# Fitting a minibinder to a tail assembly chaperone

The target, a tail assembly chaperone from Lactobacillaceae (possibly a single domain of it), offers a site where leucine, isoleucine and aromatic side chains lie among charged and polar ones. A binder has to cover the greasy parts without taking water away from polar groups that get no partner in return.

Target sequence: MKITLNQKEYKLNFGVGFVIALDKQYNTELLDIEFGTGVNTMYMRLQSDNPSALYEVLKATLVGQYDLTETDFDAWVDSLESDEAYTSFFKELLTNLETRRQTGRLIANYKKVLNDLEKNQAKKPTNK

Starting minibinder, 76 residues: GPSFKDLVEILSARYTRRQVRRLKAEAGAEIGALRARPFDALSPKEQDRPGGLILLLAVFMKQEDEDLFAPGADND

Every structure and outcome here comes from a structure prediction model, and none has been tested in the laboratory. Each step is compared with the reference, the best design up to that point.

## Step 1

What happens with serine in place of Ile10 and histidine in place of Gly52? Ile10 grazes target Ile33, while Gly52, in the binder's third helix, lightly meets target Thr28, Leu30, Phe35 and Thr37.

The model finds binding far less likely and cannot place the binder reliably. Histidine may crowd the target, though the serine could also be responsible.

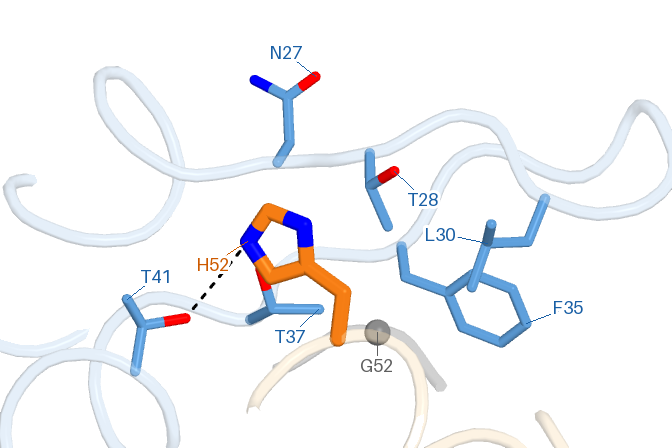
Histidine in place of Gly52 near target Thr28, Leu30, Phe35 and Thr37, with the old residue gray, the new orange and the target's blue. Throughout, dashed lines are the polar contacts of just the one model drawn; the text counts only contacts that most of the models share.

## Step 2

Lys5, in the binder's first helix, has no lasting contact with the target. What does aspartate in its place do?

This design is more likely to bind, by the model, and becomes the reference. Asp5 forms a salt bridge with target Arg105, so reversing the charge probably turns repulsion into attraction. Binder Asp40 also gains a salt bridge to target Arg45 and a hydrogen bond to target Asn50.

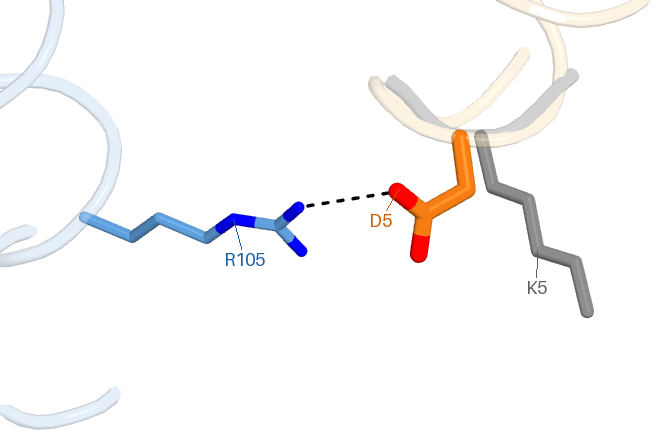
Aspartate in place of Lys5, with target Arg105.

## Step 3

How does tyrosine fare in place of Ile54, which rests against target Tyr110 and Val113?

Predicted binding becomes far less likely, and no dependable arrangement emerges. The space beside this target helix may be too tight for a rigid ring.

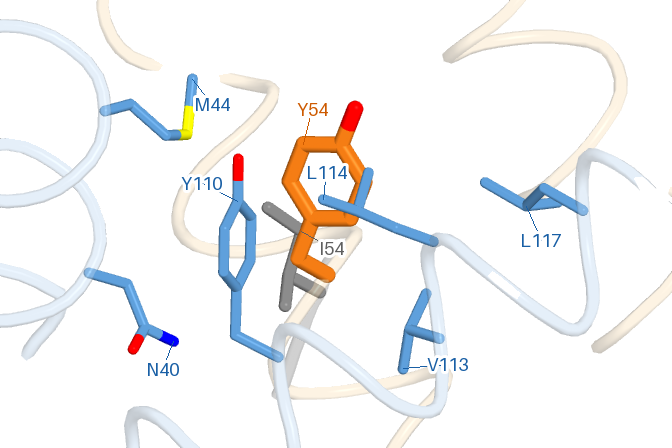
Tyrosine in place of Ile54, near target Tyr110 and Val113.

## Step 4

Binder Phe4 lies against target Asn109. What follows from valine in its place?

By the model, the variant is much less likely to bind, and its position is uncertain. Valine presumably lacks the ring's reach and broad face.

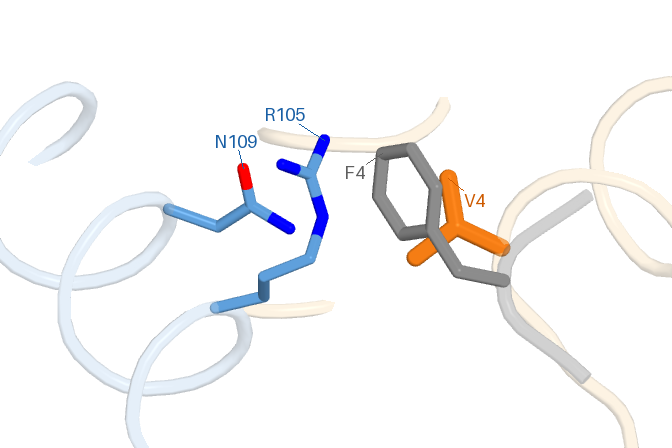
Valine in place of Phe4, with target Arg105 and Asn109.

## Step 5

What about aspartate in place of Gly52 with methionine in place of Leu57? The glycine skims the target around Leu30 and Phe35, and the leucine contacts target Val113 and Leu117.

The pair leaves the design far less likely to bind in the model, with no settled placement. Burying a charge beside nonpolar residues is a plausible cause, but the methionine's effect cannot be separated out.

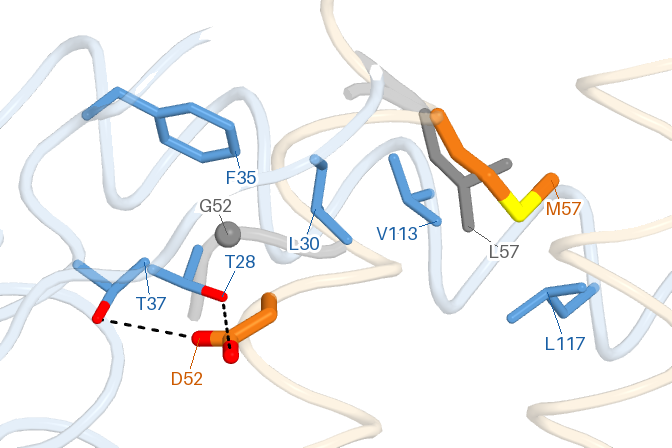
Aspartate in place of Gly52 and methionine in place of Leu57, with target Leu30, Phe35, Val113 and Leu117.

## Step 6

Gly32, in the binder's second helix, has no regular partner, while Leu57 meets target Val113 and Leu117. What comes of isoleucine in place of Gly32 and tyrosine in place of Leu57?

The model makes binding far more likely, and both substitutions enter the reference. Ile32 reaches target Gln121. Tyr57 keeps the leucine's partners and also contacts target Asp116, forming a hydrogen bond with it. Either substitution may supply the gain, and replacing a flexible glycine might also steady the helix.

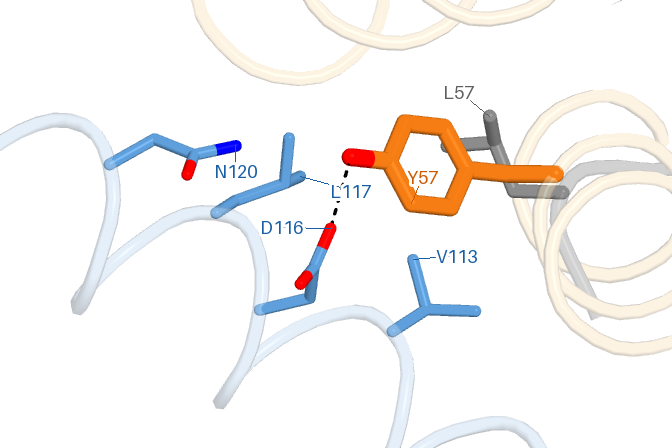
Tyrosine in place of Leu57, with target Val113, Asp116, Leu117 and Asn120.

## Step 7

Binder Leu55 touches target Phe35, and Tyr57 spans target Val113, Asp116 and Leu117. How does the design respond to phenylalanine in place of Leu55 and glutamate in place of Tyr57?

Binding is much less likely, according to the model, which finds no convincing complex. Glutamate may repel target Asp116, phenylalanine may be too bulky, or both.

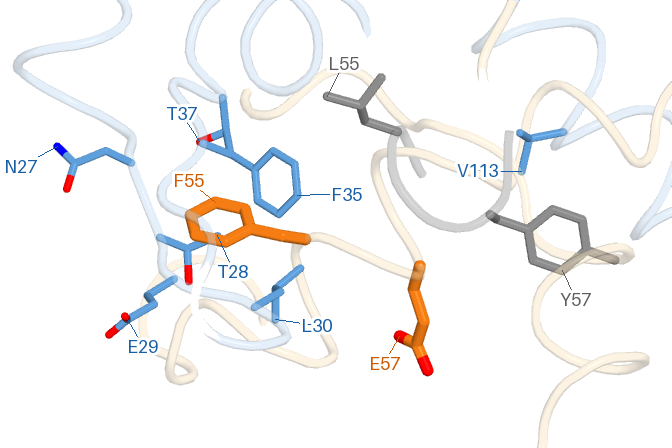
Glutamate in place of Tyr57 and phenylalanine in place of Leu55, overlaid on the reference pose with target Phe35, Thr37 and Val113.

## Step 8

What does proline do in place of Asp48, a third-helix residue that only brushes target Gln25 through Thr28 and Thr37?

The modelled chance of binding falls steeply, and the binder has no clear position. Those light contacts explain little. Proline may distort the backbone, or the lost charge may matter.

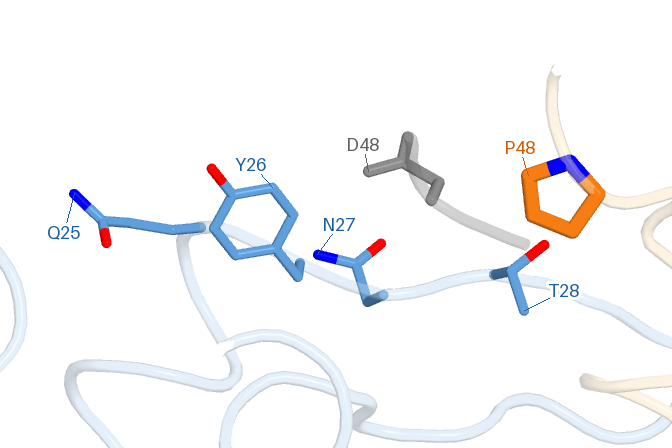
Proline in place of Asp48, overlaid on the reference pose with target Gln25 through Thr28.

## Step 9

Binder Gln47 grazes target Tyr26 and Thr41, while Leu56 nestles against target Leu30 and Leu31. What results from phenylalanine in place of Gln47 and histidine in place of Leu56?

This variant is computed to be far less likely to bind, with no trustworthy placement. Polar histidine probably suits the target's leucines poorly, although the phenylalanine may contribute.

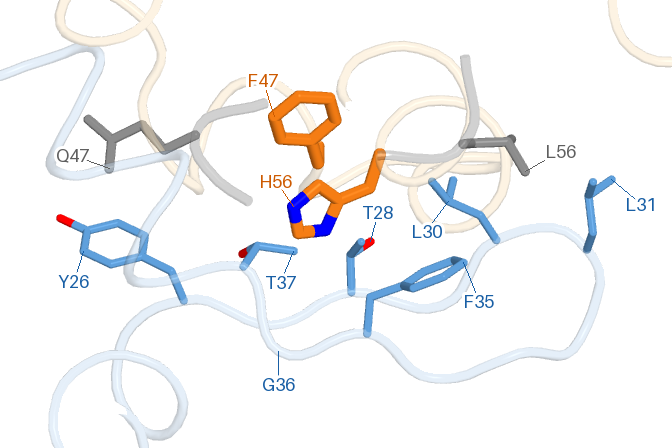
Histidine in place of Leu56 and phenylalanine in place of Gln47, overlaid on the reference pose with target Tyr26, Leu30 and Leu31.

## Step 10

What of tyrosine in place of Leu11 and proline in place of Tyr57? Leu11 just reaches target Ile33, and Tyr57 covers target Val113, Asp116 and Leu117.

The model rates binding much less likely and leaves the complex unresolved. Proline removes the ring and interrupts a helix's backbone hydrogen bonding, making it the likelier culprit.

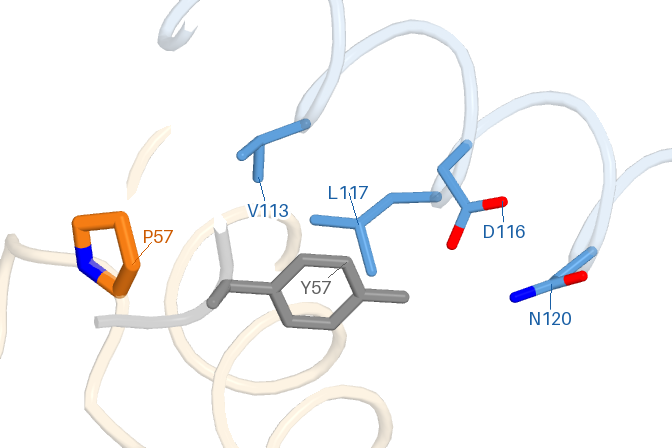
Proline in place of Tyr57, overlaid on the reference pose with target Val113, Asp116 and Leu117.

## Step 11

Binder Leu53 leans on target Leu30. How does alanine serve in its place?

Binding becomes far less likely in the prediction. Ala53 makes no consistent contact with the target. Since alanine suits helices well, the lost nonpolar contact is the probable cause.

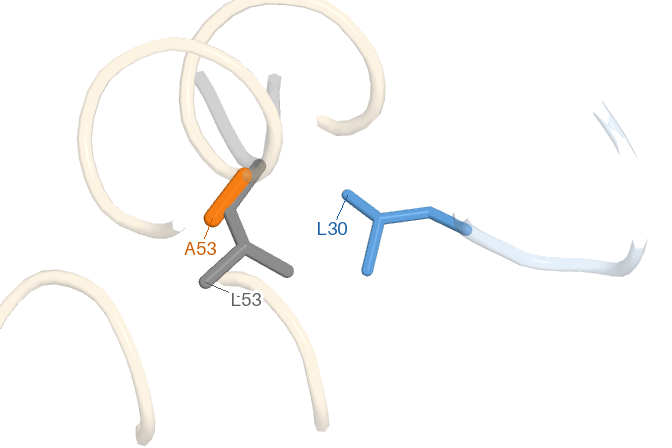
Alanine in place of Leu53, with target Leu30.

## Step 12

Binder Phe4 contacts target Asn109, and Gly52 skims target Thr28, Leu30 and Thr37. What happens with aspartate in place of Phe4 and valine in place of Gly52?

By the model, this design is far less likely to bind. Yet Asp4 forms a salt bridge with target Arg105 and a hydrogen bond with Asn109, and Val52 presses on target Thr28, Leu30, Phe35 and Thr37. Binder Leu53, however, loses target Leu30. Valine may wedge the surfaces apart, or the missing ring may outweigh the additions.

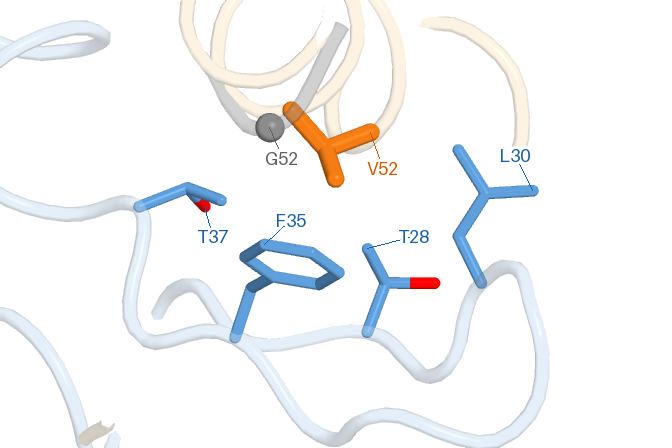
Valine in place of Gly52, with target Thr28, Leu30, Phe35 and Thr37.

## Step 13

What is the effect of lysine in place of Met61, which lies across target Lys112, Val113 and Asp116?

The predicted likelihood of binding drops sharply. Lys61 keeps only target Asp116, now with a salt bridge, while binder Lys24 loses its own bridge to that residue and Phe4 leaves target Asn109. The design seems to give up nonpolar contact merely to exchange salt bridges.

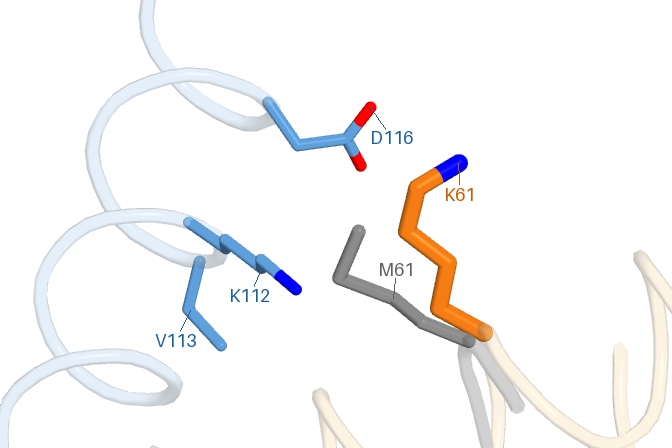
Lysine in place of Met61, with target Lys112, Val113 and Asp116.

## Step 14

Binder Leu53 meets target Leu30, and Tyr57 meets target Val113, Asp116 and Leu117. Where do tyrosine in place of Leu53 and valine in place of Tyr57 lead?

They make binding much less likely, by the model. Tyr53 still touches target Leu30, but Val57 retains only Val113. Binder Phe4 loses target Asn109, and Gly51 loses its backbone hydrogen bond to target Asn40. Valine looks too short, though the larger residue at 53 could also shift the helix.

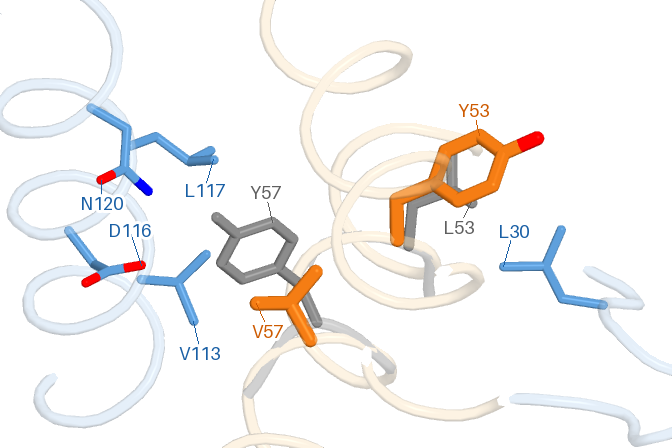
Valine in place of Tyr57 and tyrosine in place of Leu53, with target Leu30, Val113, Asp116 and Leu117.

## Step 15

The backbone of binder Gly51 hydrogen-bonds to target Asn40. What does leucine in its place bring?

The model finds binding about as likely as before, so the reference stands. Leu51 contacts target Thr37, Asn40, Thr41, Met44 and Tyr110. But binder Leu7, Lys24 and Pro50 lose target Ile33, Asp116 and Met44, respectively, and binder Lys62 nears the similarly charged target Arg105. Gains and losses appear to cancel.

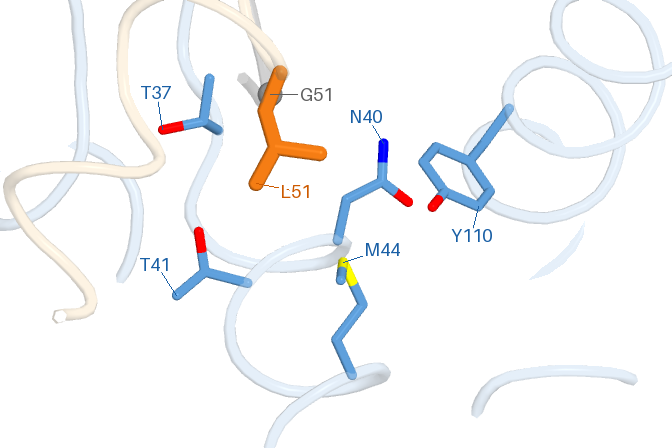
Leucine in place of Gly51, with target Thr37, Asn40, Thr41, Met44 and Tyr110.

## Step 16

How does isoleucine do in place of Leu55, whose partner is target Phe35?

The design is more likely to bind, by the model, and the substitution is kept. Ile55 holds target Phe35 and adds Thr37 and Asn40. Branching nearer the backbone apparently fits this surface better, even though binder Lys62 comes close to target Arg105.

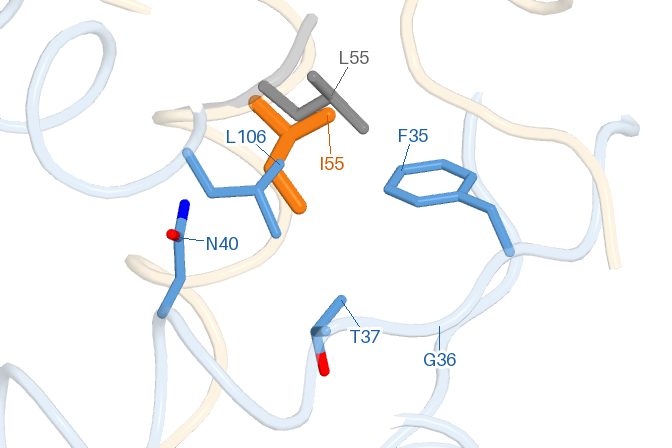
Isoleucine in place of Leu55, with target Phe35, Thr37 and Asn40.

## What this target wants

The best design carries Asp5, Ile32, Ile55 and Tyr57, and is predicted to be far more likely to bind than the start.

Final sequence: GPSFDDLVEILSARYTRRQVRRLKAEAGAEIIALRARPFDALSPKEQDRPGGLIILYAVFMKQEDEDLFAPGADND

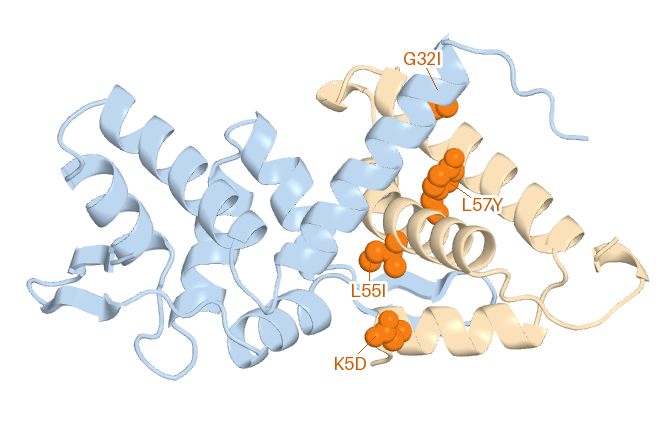
The final complex, with the target pale blue, the binder pale orange and side chains that differ from the start as orange spheres.

The predictions favor a largely nonpolar third helix at the heart of the interface. Binder Leu53, Ile55 and Leu56 cover the patch formed by target Leu30, Leu31 and Phe35, while Ile54, Tyr57 and Met61 meet the target helix around Val113. They favor aliphatic side chains at binder positions 53 to 56, methionine over lysine at 61, and phenylalanine at 4. Tyrosine at 57 offers both a ring and a hydrogen bond, though its benefit is seen only together with Ile32. Opposite charges complete the fit, with binder Asp5, Lys24 and Asp48 facing target Arg105, Asp116 and Arg45, respectively.

The predictions disfavor shortening binder Phe4 or Leu53, tyrosine at 54 and proline at 48. Glycine looks safest at 52, as does avoiding histidine at 56 and acidic, short or helix-breaking residues at 57, although that evidence comes only from paired substitutions.